Side-chain substitutions in a minibinder for an SCP domain

The starting design is an 86-residue, three-helix minibinder against an SCP domain-containing protein from Streptosporangiaceae. Its second helix supplies most contacts, running from target Phe106 and Pro108 past His112 to the strand bearing Trp76.

Target: MTGTRPALPNATTPEFQAEALAEANAYRAKHHAPPLVMDPELNAYALERASSRSEQEKLAAGHTGLRAQTGENIFWGGDAEALPGSRAVKKWYDEIAAYDFAAAQFSPGAGHFTQLVWKASTKVGIARVAGQPGEYFETYIVFVFEERGNMQGAFADNVLPA

Starting binder: GKSRRIPKSIEERLELRLRNMREALEEILEEGLSEREKYDRIFDFFDDLDDYKSAIEELKRISKDPKWEEYEKALEEIYERALKLR

Here is the predicted structure of the unmutated complex.
């Protein structure tokens, strides 16, 4: 088997999206970025991305086929049940420890954090797929941001200190 | 115990990614790249490394296999080499 399987079920609910968005926007407020607004077309796109990854067993890796104008943060995890949005958002935010605010440029280990708080990203799509094909529950969570963050030369203006 | 069985397909994917990362490391700085092309290549390489690290961290939460620590050590070696090339 090459890791191809049926996609995990859609586990995106309004409650999940509201919780995940609120968590992301709380971190953005700390960094003086305006709140993200969910966009219905980006939500559908995020679901397509999450579903495809679960079908291919890609875990958290790869941005193959991503629209050029969007950025993407991906989370994969396993547990006894589907994981909440806060689990993914916190993992991305904790990369702040690797970001060098004085250099204000791409910092290895911090790219999910810098995208999360990127000031110029104003719209987001949020999706979750989850299921238990084997011995543990798998969860994929995808955020798709527009405009794309992590652009060379734009970190100082877009990743503000708390 | 509480350790859950991880599919072999996942282990095989992780090992293939390690091999691909080692090969890519030798090609990370090509001649003739613009500053933007260098940035994109380096960003993509570290993004892949960071996503690999994230996947291993999550696997360690559900499986108690010493193989994960072997993968982490290999990743750290690749990471340190890549930092020297920046």

All structures and outcomes here are computed predictions, unconfirmed by experiment. Each mutant is built on and compared with the template, the best design so far. Substitutions are always in the binder.

The first mutant combines I42P, F43Y, D50S and R61Q. Ile42 grazes target Phe106, Phe43 rests on Phe106 and Asn150, Asp50 hydrogen-bonds to the Gly109 backbone, and Arg61 lies near Arg87. How is the bound state affected?

Result: It is predicted to be greatly destabilised. Tyr43 keeps only target Phe106, and Ser50 loses the hydrogen bond. Proline may distort the second helix, though no substitution is isolated.

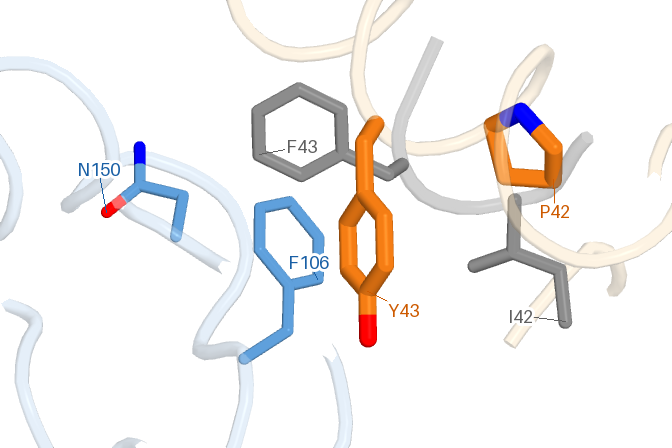
F43Y and I42P near target Phe106 and Asn150, with old side chains gray, new ones orange and target residues blue. The close-ups each come from a single predicted structure, whose polar contacts are dashed; the text goes by what most predictions agree on, which may be fewer bonds.

Arg4, in the opening loop, touches target Tyr136 and hydrogen-bonds to the Glu135 backbone. Does R4N leave the target bound more firmly?

Result: No, about as firmly, by prediction. Asn4 finds no lasting contact, suggesting that this position contributes little.

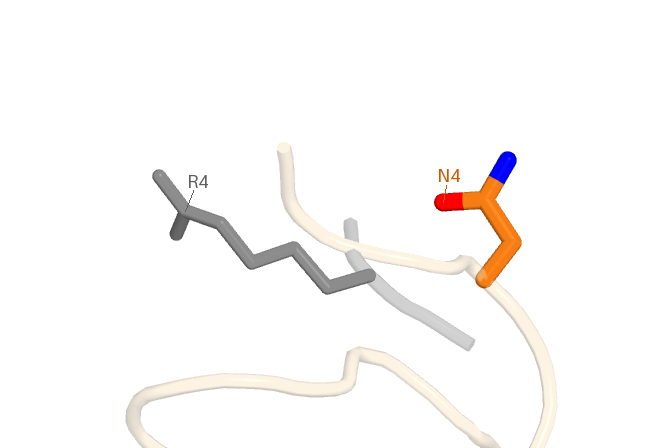
R4N, with the old binder overlaid on the new pose and no target residue near enough to draw.

Tyr39 lies against target Phe106 and Gln152 and hydrogen-bonds to the Asn150 backbone. Does Y39S make the association less stable?

Result: Yes, the predicted association is far less stable. Ser39 only brushes target Gln152, probably too short to replace either ring or hydrogen bond.

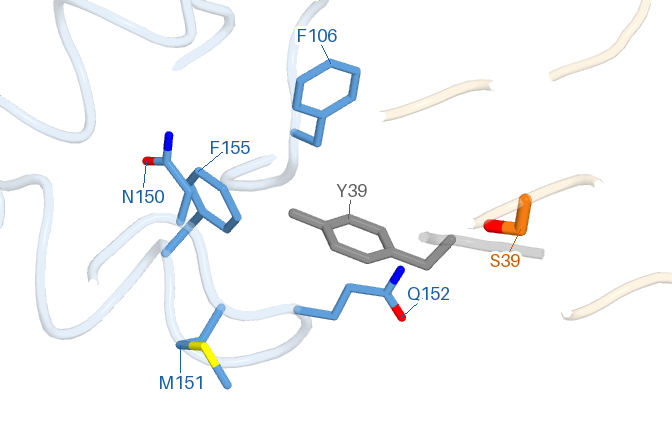
Y39S with target Phe106, Asn150 and Gln152.

Phe46 sits on target Phe106 and Pro108. How would you characterise the impact of F46I?

Result: The modelled bound state is strongly destabilised. Ile46 touches the same pair, so contacts alone do not explain this; a flat ring may fit them better than a branched chain.

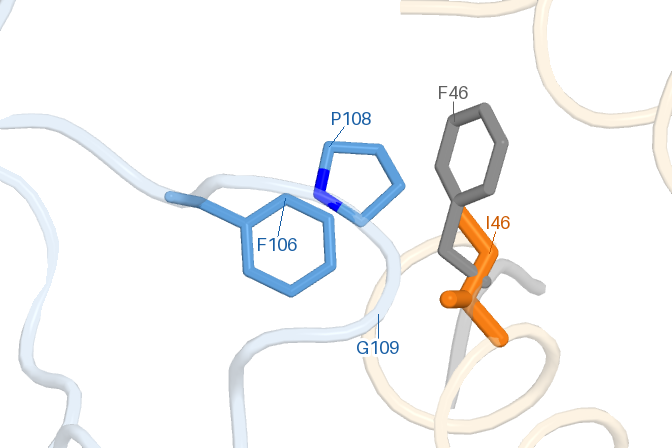
F46I with target Phe106, Pro108 and Gly109.

Next come R17I, E57K, E58Y and R86I. Arg17 scarcely reaches the target, and Arg86 touches its Pro108. Binder Glu57 pairs with target Lys91, while Glu58 pairs with Arg87 and Lys91 and lies along Phe75 to Gly77. Is the target held more firmly?

Result: No, much less firmly in the model. Tyr58 gains backbone hydrogen bonds to target Gly78 and Asp79, but the salt bridges from both glutamates vanish. Losing negative charge beside a basic patch is one plausible cause.

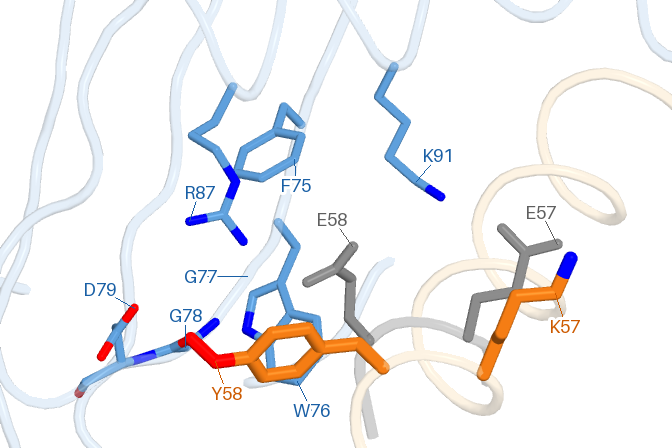
E58Y and E57K with target Trp76, Gly78, Asp79, Arg87 and Lys91.

Asp47 hydrogen-bonds to target His63. Does D47M weaken the association?

Result: No, it is predicted to become more stable. Met47 settles against target Gly111 and His112, where flexible, nonpolar packing seems worth more than the hydrogen bond. This mutant becomes the template.

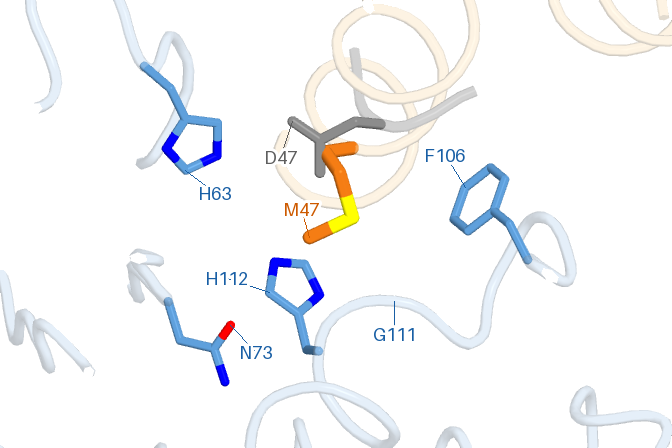
D47M with target His63, Gly111 and His112.

Leu59 contacts target Trp76. What does L59Y do to the bound state?

Result: It is destabilised in the prediction. Tyr59 adds target Tyr136, but binder Arg13 loses its salt bridge to target Glu57. The hydroxyl may be awkward to accommodate here.

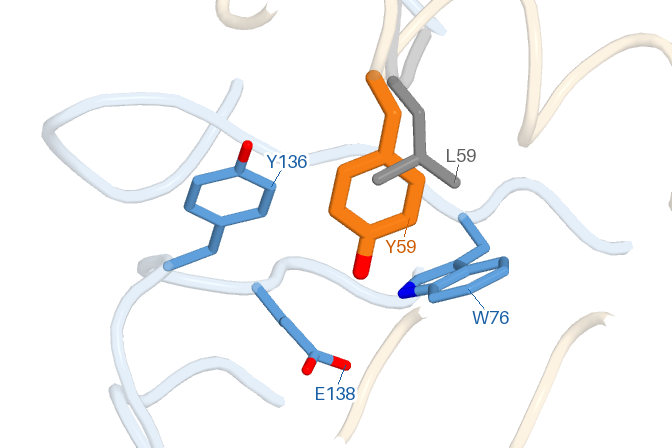
L59Y with target Trp76, Tyr136 and Glu138.

Phe46 still covers target Phe106 and Pro108. Does F46V give a firmer hold?

Result: No, a looser one is predicted. Val46 keeps both neighbours, while binder Tyr79 loses its hydrogen bond to target Gly109. As with isoleucine, the missing ring probably matters.

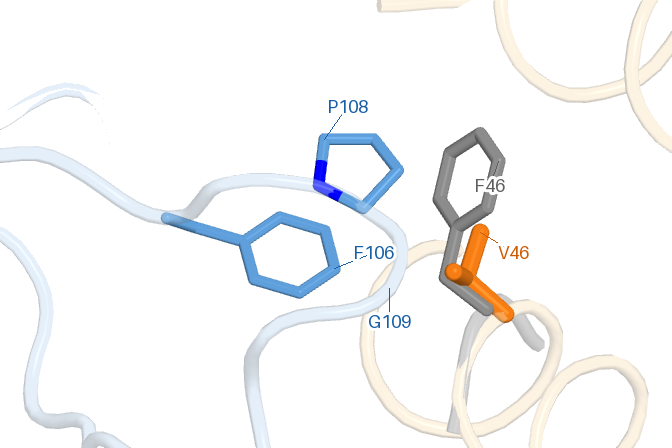
F46V with target Phe106, Pro108 and Gly109.

Consider P7L, R13K, D51T and R61K together. Pro7 touches target Tyr136, Arg13 pairs with target Glu57 and Glu138, Asp51 meets Ala60 and hydrogen-bonds to His112, and Arg61 lies near Arg87. Is the association less stable?

Result: Yes, computed stability falls. Lys13 keeps both salt bridges and Thr51 the hydrogen bond, but Leu7 loses contact and Lys61 approaches target Lys91 as well as Arg87. Lost packing or added repulsion could be responsible.

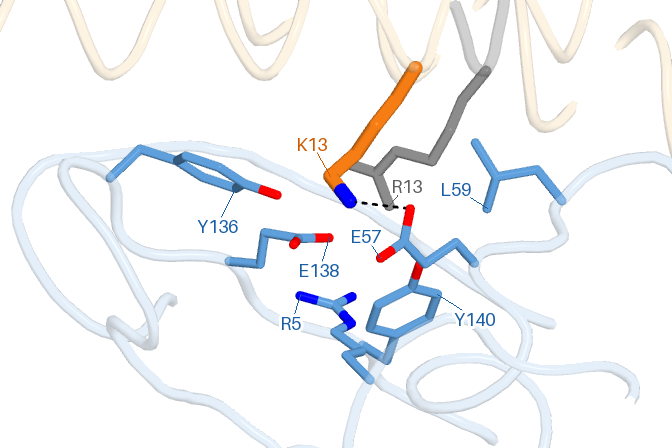
R13K with target Arg5, Glu57 and Glu138.

Another mutant carries L16F, L59F, I62L and S63F. Leu16 touches target Met1, Leu59 touches Trp76, Ile62 meets Gly78 and Tyr136, and Ser63 has no regular partner. How does the bound state respond?

Result: It is predicted to be stabilised, and this mutant becomes the template. Phe59 spans target Trp76 to Gly78, Phe63 reaches Tyr136, Phe16 meets target Glu57, and Leu62 keeps the old contacts. Broader nonpolar coverage probably helps, as glycines leave room for rings, but the credit belongs to the group.

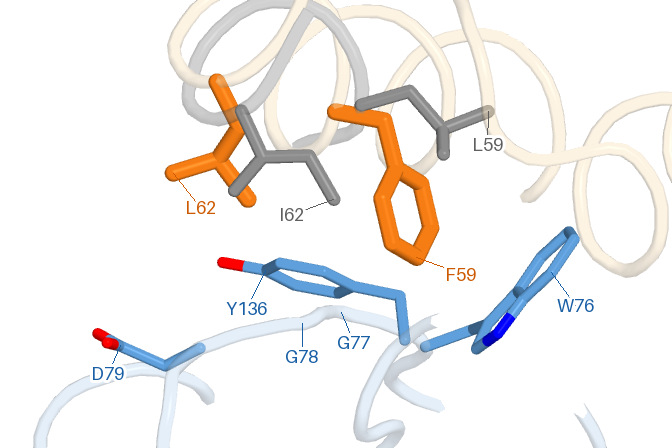
L59F and I62L with target Trp76, Gly77, Gly78 and Tyr136.

Asp51 now hydrogen-bonds to target His63 and His112. Does D51T alone bind the target more firmly?

Result: No, the predicted hold is much the same. Thr51 keeps the bond to target His112 and adds packing on Ile74, so the charge appears dispensable.

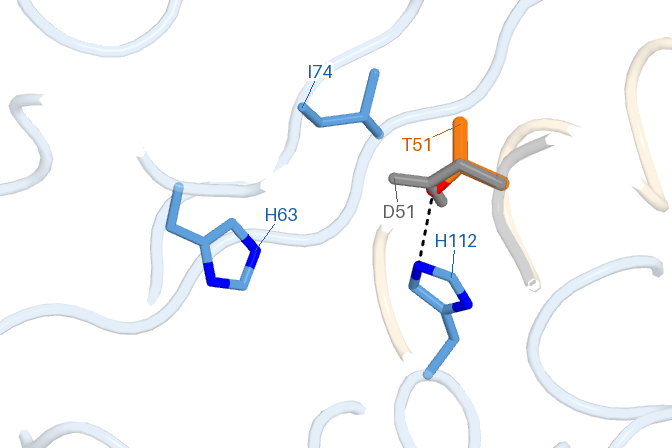
D51T with target His63, Ile74 and His112.

Arg86, the last residue, leans on target Pro108. Does R86M destabilise the association?

Result: No, modelled stability is about the same. Met86 makes the same contact, which presumably needs only a long carbon chain.

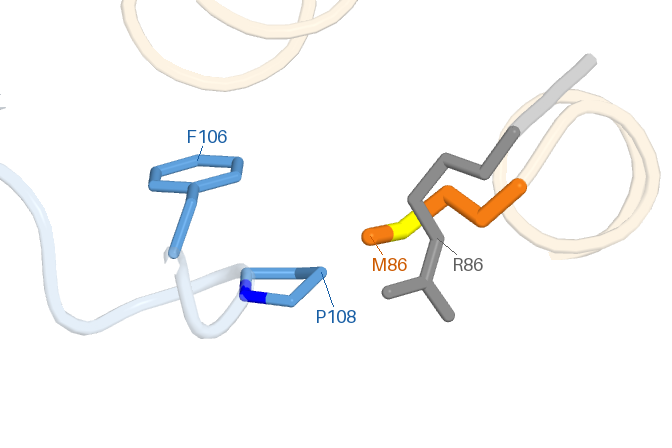
R86M with target Phe106 and Pro108.

Ser9, in the first helix, has no consistent partner in this template. What is the impact of S9H?

Result: The computed bound state is essentially unaltered. His9 touches target Pro133 and hydrogen-bonds to Tyr136 and Glu138, perhaps merely replacing bonds to water.

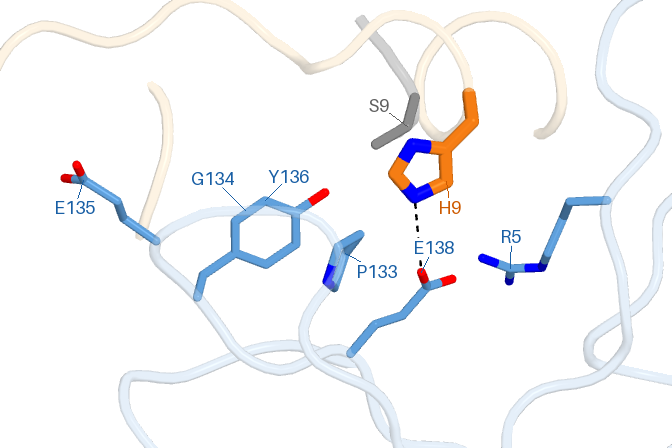
S9H with target Pro133, Tyr136 and Glu138.

Now take D48Y, D50H, E58Q and Y79M. Asp48 skims target Gly62 and His63, Asp50 and Tyr79 hydrogen-bond to the Gly109 backbone, Tyr79 also touches Pro108, and Glu58 pairs with Arg87 and Lys91. Is the hold firmer?

Result: No, it is predicted to be about as firm. Tyr48 rests on target Leu59 and Gly62, His50 keeps the Gly109 bond, Gln58 hydrogen-bonds to Arg87, and Met79 loses contact. Gains and losses may cancel.

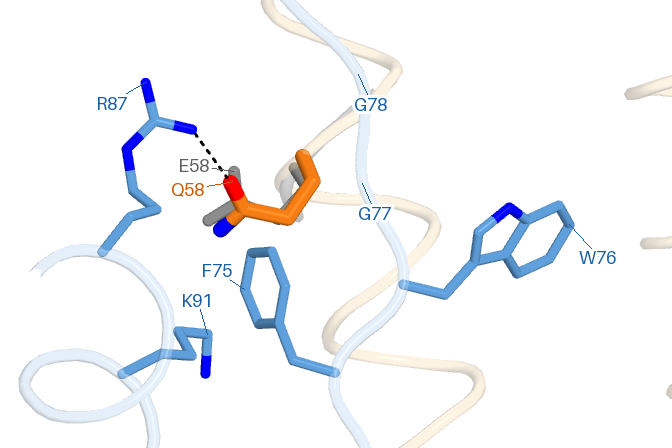
E58Q with target Phe75, Gly77, Arg87 and Lys91.

R13Q, Y39F, D51H and E58R arrive together. Arg13 contacts target Trp76, pairs with target Glu57, and hydrogen-bonds to Tyr140 and the Arg53 and Ser54 backbone. Tyr39 bonds to target Asn150, Asp51 to His63 and His112, and Glu58 pairs with Arg87 and Lys91. Does the association become less stable?

Result: Yes, far less in the prediction. All those polar links disappear, Gln13 touches only target Gln56, and Arg58 brings positive charge near Lys91. Any of these could contribute.

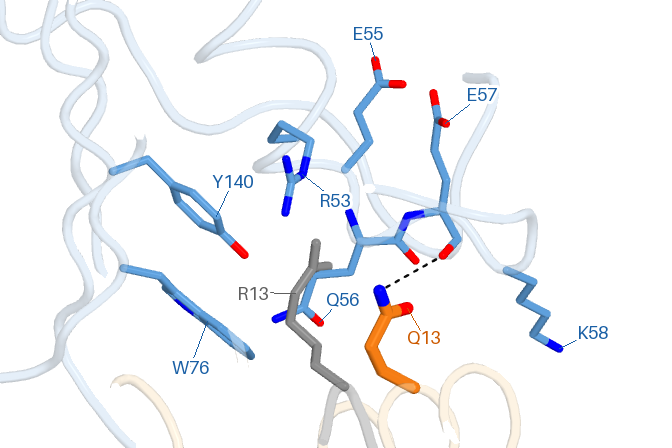
R13Q with target Arg53, Gln56, Glu57, Trp76 and Tyr140.

The best design overall carries D47M plus L16F, L59F, I62L and S63F, and its interface is confidently predicted.

Final binder: GKSRRIPKSIEERLEFRLRNMREALEEILEEGLSEREKYDRIFDFFMDLDDYKSAIEEFKRLFKDPKWEEYEKALEEIYERALKLR

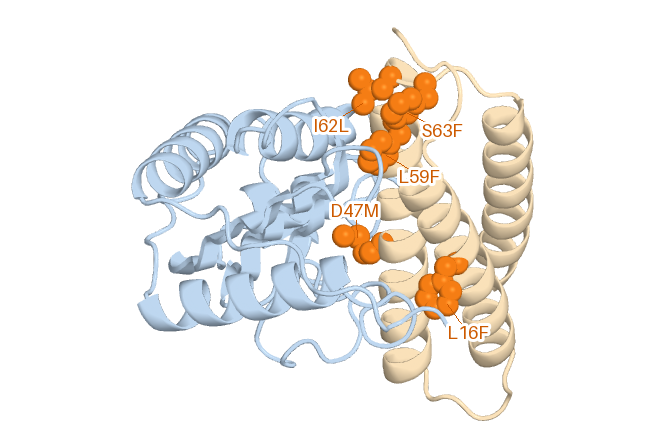
The final complex, target pale blue and binder pale orange, with side chains changed from the start as orange spheres.

Against this target, the predictions favor aromatic rings around its Phe106 and Pro108, notably binder Tyr39 and Phe46, and methionine at binder position 47 against target Gly111 and His112. They also favor, as a set, binder Phe16 beside target Glu57 and Phe59, Leu62 and Phe63 over the Trp76 and Tyr136 surface. Evidence from combined mutants tentatively supports keeping binder Arg13, and acidic or neutral polar side chains facing target Arg87 and Lys91. Binder positions 4, 9, 51 and 86 tolerate the changes tried. The predictions argue against shrinking positions 39 or 46, tyrosine at 59 and, less certainly, proline within the second helix or positive charge at 57 and 58.